The target is a MoaD/ThiS family protein from Candidatus Bathyarchaeota archaeon.

Target sequence: MDKYCKHFIVVKFMAILRRTALRPIILFDINEIKLKDLIKIIVLMSNQEFNKRFVFNNLLSSDILVFINGVEIGVLNGLDTILKQGDEVIFLPVVHGGGRSYLIPL

Starting nanobody, numbered sequentially along the chain: QVQLVESGGGLVQAGDSLRLACAASGINLRGFDVGWFRQAPGKEREYIARILVIGGTTYYADSVKGRYTISRDNAKNTAYLQMNSLKPEDTANYYCAADTTVSDREPTGEYDYWGQGTQVTVSS

Backbone model:
Amino acid sequence: MDKYCKHFIVVKFMAILRRTALRPIILFDINEIKLKDLIKIIVLMSNQEFNKRFVFNNLLSSDILVFINGVEIGVLNGLDTILKQGDEVIFLPVVHGGGRSYLIPL
Amino acid sequence: QVQLVESGGGLVQAGDSLRLACAASGINLRGFDVGWFRQAPGKEREYIARILVIGGTTYYADSVKGRYTISRDNAKNTAYLQMNSLKPEDTANYYCAADTTVSDREPTGEYDYWGQGTQVTVSS
């Protein structure tokens, strides 16, 4: 696990996204890529049910938090943030008014 | 629920051409790197071709380079392997596979979904 994770960009889906994703964890063997371009590839590989929640108007749904190595992308360069080998990306959908315990990772 | 089903195999003579098809269900094949492999009796499975999501880039094993062409038709959710100038040593069971690991280069990783295979036999 550790050797493969250091070689890949590792993408994890949480909550409802995990239930509809083809796999709860997806690996990208890419030296570097912009987050927005990685999201486009995820859309291509995913079914309609996943994408109904994942994207809105051809963009990542605004109620999905994205963490890169534990840091939320709003503190970084947002969707223009550059991902590199060994990075971990977590997509976490949020629910208004009741979301405290849903943020606990498995 | 994900299935890959190969077709188009058969018995042909040296010098002939065949086109194999790999029909996918349960996934949109356009989002996956697709590979073709073959296995002759008593031999280990051999990688022969790959087509990437990124740029549609294609790669071929040296043993088939110049004779085989991998492609896909996203509207039909199907990948193809065009095999020309077939030789008796091309005799094998041919498998398609889909890789959930997307790459920007020719990877050496494992494939997640496999077809059941289609037999190609090339006689002298």

All structures and binding effects here come from computation, not measurement.

## Trial 1: S103R

Q: Binder S103, in CDR3, hydrogen-bonds to the backbone of target D29. Is complex formation favoured or disfavoured by S103R?

A: Neither; predicted formation is about the same, so the starting design stays. R103 forms a salt bridge with D29. Binder R105 already pairs with that aspartate, so another positive charge may add little.

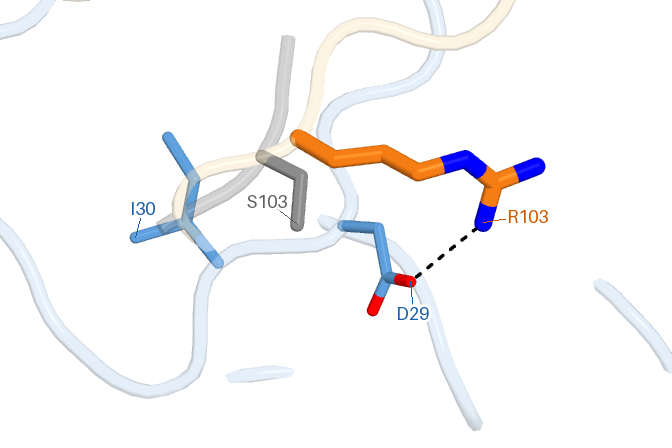
S103R beside target D29 and I30, with the old side chain gray, the new one orange and target residues blue. Here and below, any dashes link polar atoms that lie close in one sampled model; some don't hold up in repeat predictions, and the text doesn't count them.

## Trial 2: E110G

Q: Binder E110, in CDR3, has no steady target contact. Does the nanobody bind better with E110G?

A: Yes, it is predicted to bind better and becomes the best design so far. G110 makes no steady contact either, but CDR1 shifts: binder R30 moves from target L44 to M45, and binder G31 and F32 reach target R23. Other packing is lost, and any benefit seems indirect.

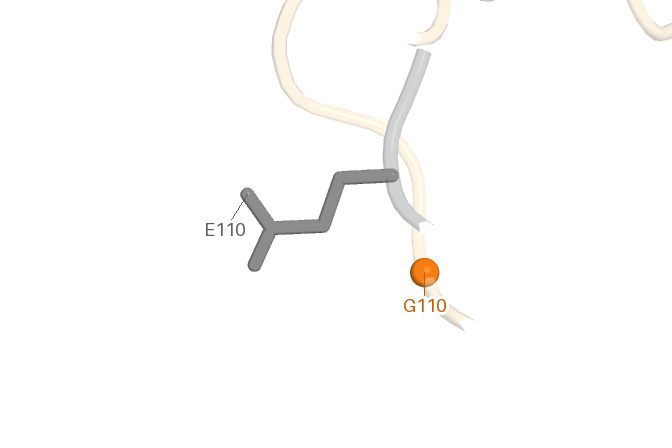
E110G, with no target residue close enough to draw.

## Trial 3: D104E

Q: Binder D104, in CDR3, rests against target I30. Should I prioritize D104E?

A: No; predicted binding falls. E104 keeps I30 and hydrogen-bonds to the backbone of target D29 and N31, but binder T101 and R105 stop packing against D29. The longer side chain may unsettle its neighbours.

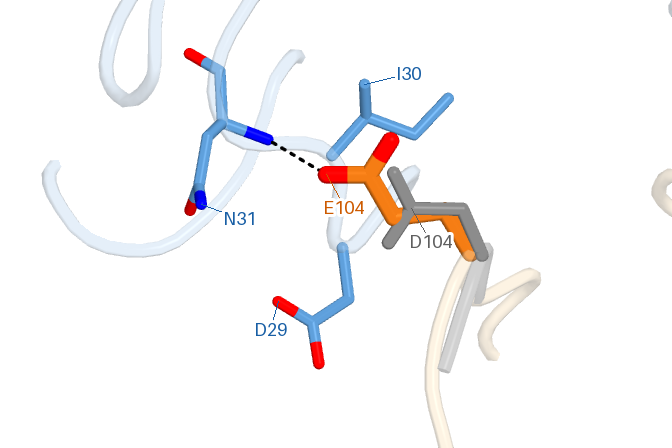
D104E near target D29, I30 and N31.

## Trial 4: G55D

Q: Binder G55, in CDR2, makes no lasting target contact. Is G55D a gain, a loss or neutral for binding?

A: A large predicted loss. D55 makes none either, and binder R105 loses its packing against target D29. Contacts explain little here; glycine may permit a loop shape that aspartate strains.

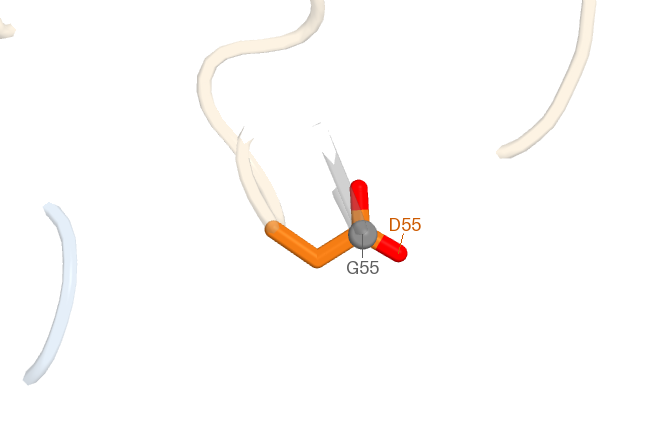
G55D, with no target residue within drawing range.

## Trial 5: D112W

Q: Binder D112, in CDR3, has no steady partner on the target in the best design so far. Is D112W a gain-of-affinity replacement?

A: No, it reduces predicted affinity. W112 finds no partner, and binder T101 slips off target D29. Losing a negative charge near target K3 may contribute.

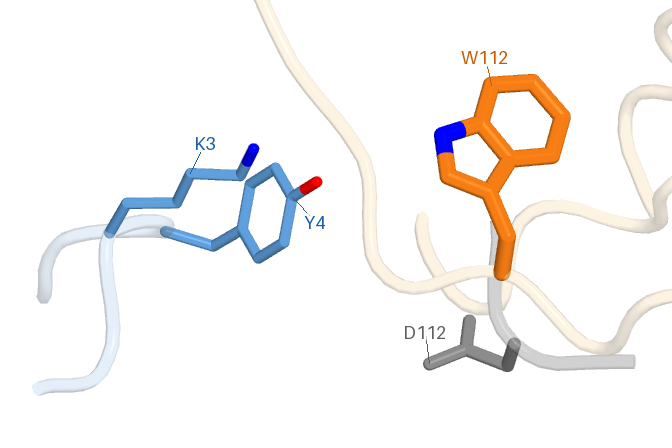
D112W with target K3 and Y4.

## Trial 6: D104T

Q: Binder D104 lies against target I30. Does D104T favour or disfavour complex formation?

A: It is predicted to disfavour it strongly. T104 still touches I30, but binder G31 loses its hydrogen bond to target R23, binder R105 its bond to the target D29 backbone, and binder R30 its contact with target M45. Together with D104E, this suggests that aspartate's length and charge both help shape the loop.

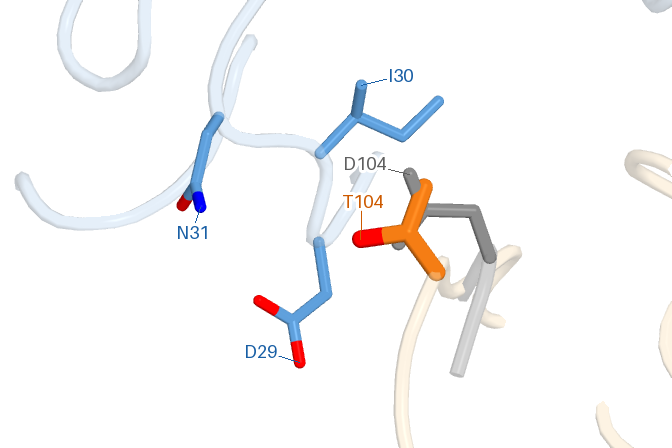
D104T beside target D29, I30 and N31.

## Trial 7: T101I

Q: Binder T101, in CDR3, touches target F8, L27 and D29. Is binding better with T101I?

A: Yes, predicted binding improves, and the replacement is carried forward. I101 keeps F8 and L27 and lets go of D29. Isoleucine retains threonine's branched shape without the hydroxyl, which probably suits this hydrophobic patch.

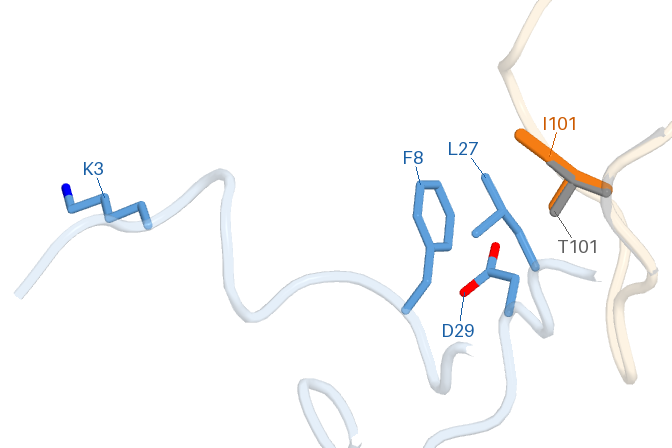
T101I among target K3, F8, L27 and D29.

## Trial 8: G31P/F32M/I101V

Q: In CDR1, the backbone of binder G31 hydrogen-bonds to target R23, and binder F32 leans on the same arginine. Binder I101 covers target F8 and L27. Should I prioritize G31P/F32M/I101V?

A: Yes; predicted binding rises, making this the best design so far. P31 packs against target L22 and R23, M32 only grazes R23, and V101 adds target K3 to F8 and L27. Binder R30 gains target L22 and a hydrogen bond to the L44 backbone, while binder V53 meets target M45. Proline may stiffen CDR1 usefully, but no single replacement can be credited.

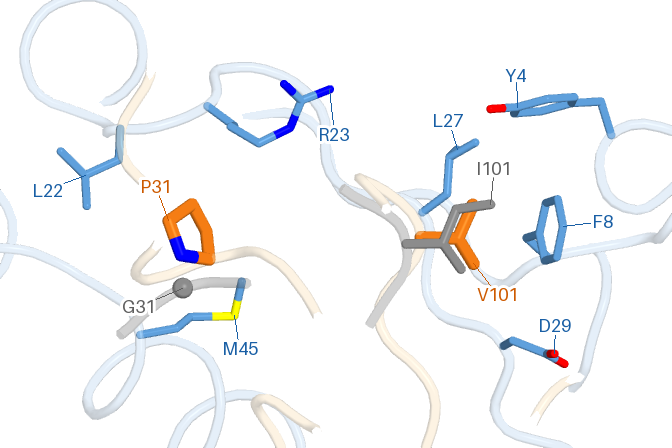
I101V and G31P with target Y4, F8, L22, R23, L27, D29 and M45.

## Trial 9: D112F

Q: Binder D112 now forms a salt bridge with target K3. How should D112F be labelled: gain, loss or neutral?

A: A predicted loss. F112 gives up the bridge and makes no steady contact. As with tryptophan, an aromatic ring seems a poor exchange for an acid near this lysine.

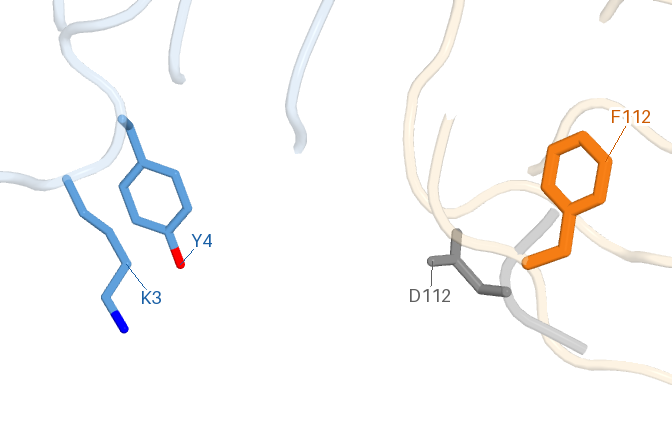
D112F with target K3 and Y4.

## Trial 10: P31L/S103A/D104Y

Q: Binder P31 sits against target L22 and R23, and binder S103 brushes target D29. Binder D104 shares a backbone hydrogen bond with D29 and touches target I30. Does P31L/S103A/D104Y raise affinity?

A: No, predicted affinity drops sharply. The variant cannot be placed reliably on the target, so its contacts are unknown. D104Y is a suspect given the earlier results at that position, but the three effects cannot be separated.

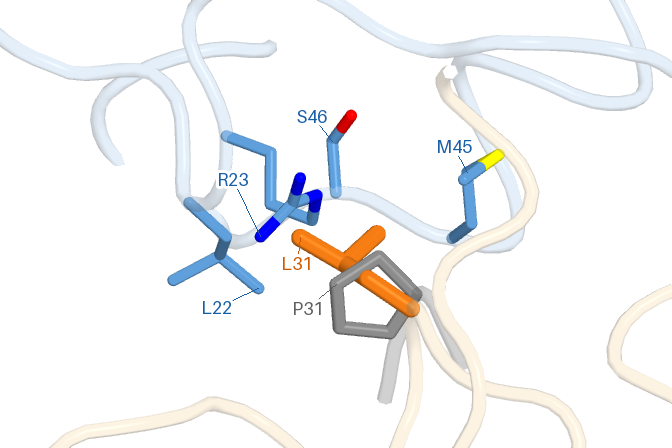
P31L, laid onto the earlier design's pose, near target L22, R23, M45 and S46.

## Trial 11: R105N

Q: Binder R105, in CDR3, holds target D29 through packing, a salt bridge and a hydrogen bond to its backbone, while lying near the like charge of target K6. Is the complex favoured or disfavoured by R105N?

A: Disfavoured, by prediction. The shorter, neutral N105 hardly reaches D29. Pairing with the aspartate apparently outweighs any repulsion from K6.

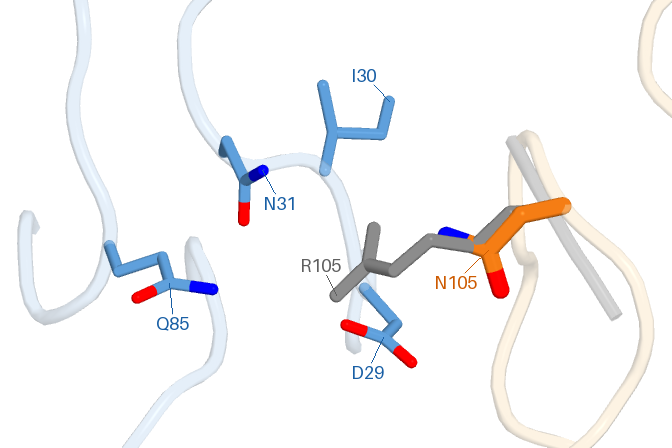
R105N with target D29, I30, N31 and Q85.

## Trial 12: D99Y/T100P/Y113F

Q: In CDR3, binder D99 forms a salt bridge with target K3, binder T100 rests on target R23, and binder Y113 skims R23. Does the nanobody bind better with D99Y/T100P/Y113F?

A: No, it is predicted to bind far worse. Y99 and F113 have no steady contacts, although the P100 backbone hydrogen-bonds to R23. The lost salt bridge may matter, as may proline's constraint on the loop; this trial cannot tell them apart.

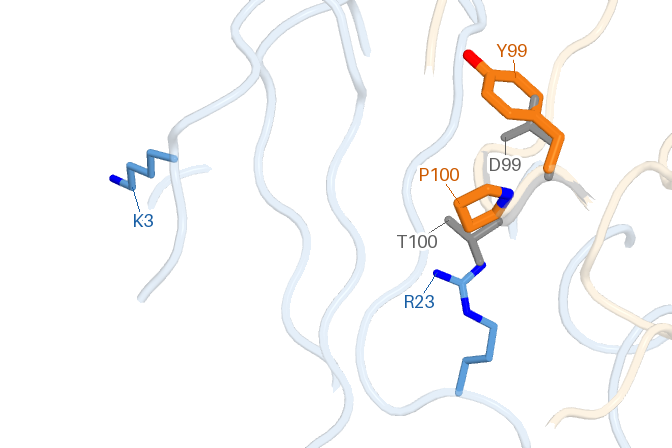
T100P and D99Y with target K3 and R23.

## Trial 13: D99N

Q: Binder D99 pairs with target K3. Should I prioritize D99N when choosing binders to make?

A: No; predicted binding falls. N99 loses the salt bridge and gains nothing. Asparagine is nearly the same size as aspartate, so the charge is probably what counts.

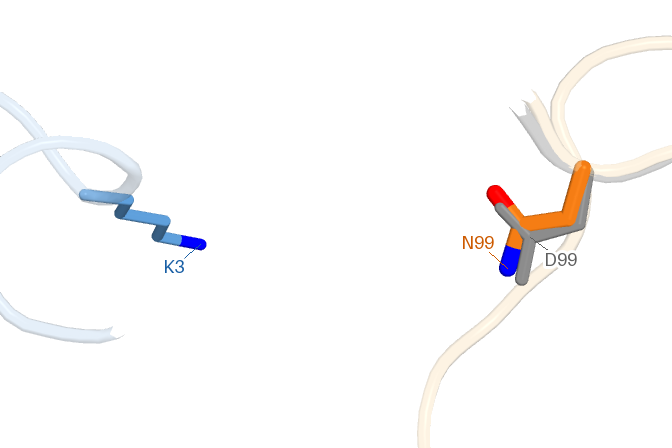
D99N near target K3.

## Trial 14: V101M

Q: Binder V101 nestles against target K3, F8 and L27. Is V101M a gain, a loss or neutral?

A: A large predicted loss. M101 keeps F8 and L27 but trades K3 for target D29. Hydrophobicity alone seems insufficient: threonine, isoleucine and valine all branch next to the backbone, and may fit better than long, flexible methionine.

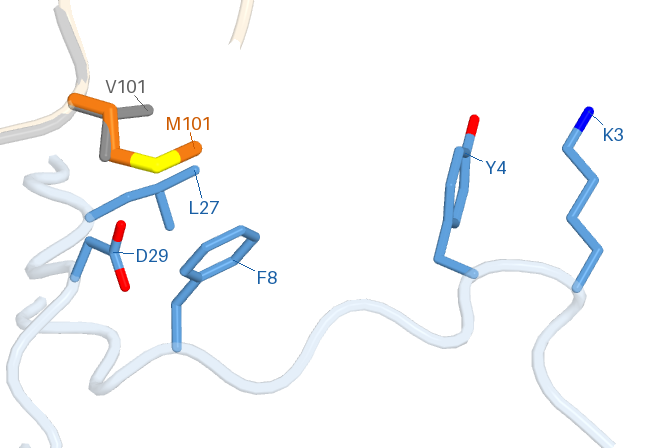
V101M among target K3, Y4, F8, L27 and D29.

## Trial 15: P31W

Q: Binder P31 contacts target L22 and R23. Is P31W a gain-of-affinity replacement?

A: No, it greatly reduces predicted affinity. W31 keeps both and reaches target M45, but binder R30 loses L22. The large ring may crowd CDR1, which also loses proline's rigidity.

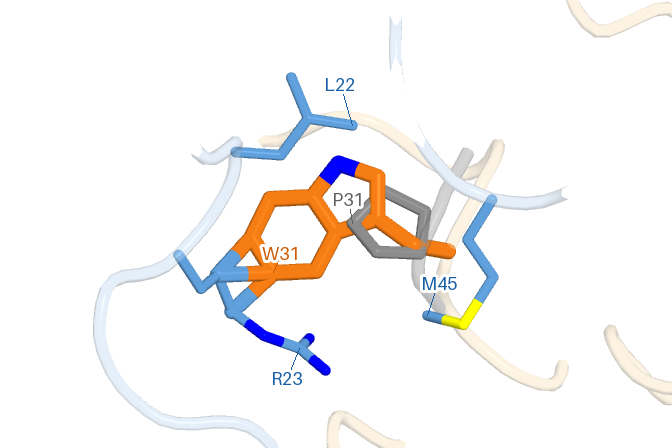
P31W with target L22, R23 and M45.

## Trial 16: G110E

Q: The backbone of binder G110 now hydrogen-bonds to target K3. Is complex formation favoured or disfavoured by G110E?

A: Neither; the prediction is about the same, and G110 stays. E110 makes the same backbone bond, which needs no particular side chain. Glycine's earlier advantage apparently depends on the surrounding sequence.

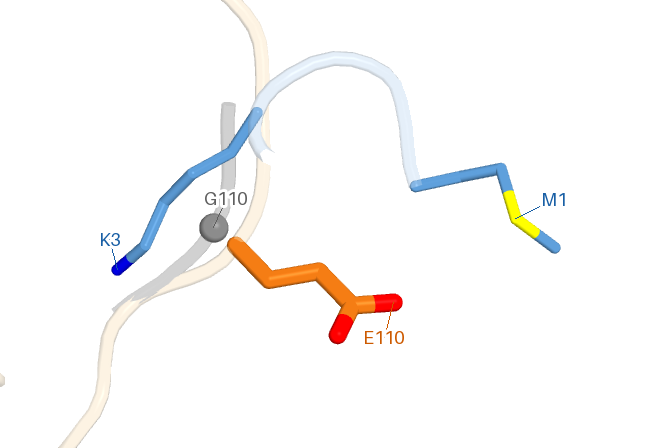
G110E with target M1 and K3.

## What the target wants

The best design overall comes from trial 8 and differs from the start by G31P/F32M/T101V/E110G. It is predicted to bind far better than the starting nanobody, with a confidently modelled interface.

Final sequence: QVQLVESGGGLVQAGDSLRLACAASGINLRPMDVGWFRQAPGKEREYIARILVIGGTTYYADSVKGRYTISRDNAKNTAYLQMNSLKPEDTANYYCAADTVVSDREPTGGYDYWGQGTQVTVSS

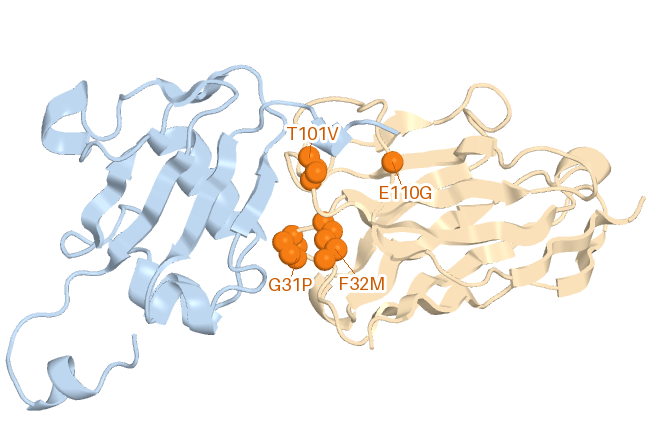
The final complex, with the target pale blue, the binder pale orange and side chains that differ from the start as orange spheres.

CDR3 carries much of the modelled interface, with binder V102 and D104 hydrogen-bonding backbone to backbone along target L27 to D29. The predictions favour valine or isoleucine at binder 101 against target F8 and L27, aspartates at 99 and 112 facing target K3, aspartate at 104, and arginine at 105 facing target D29.

In CDR1, they favour a compact residue such as proline at binder 31 against target L22 and R23. Binder R30, V53 and I54 cover the target helix bearing I41 and M45, though these positions are never varied. Binder 103 and 110 tolerate the single replacements tried in the later or starting designs, G110E and S103R.

The predictions argue against removing the charges at binder 99, 105 or 112, replacing D104, or introducing tryptophan at 31, methionine at 101 or aspartate at 55.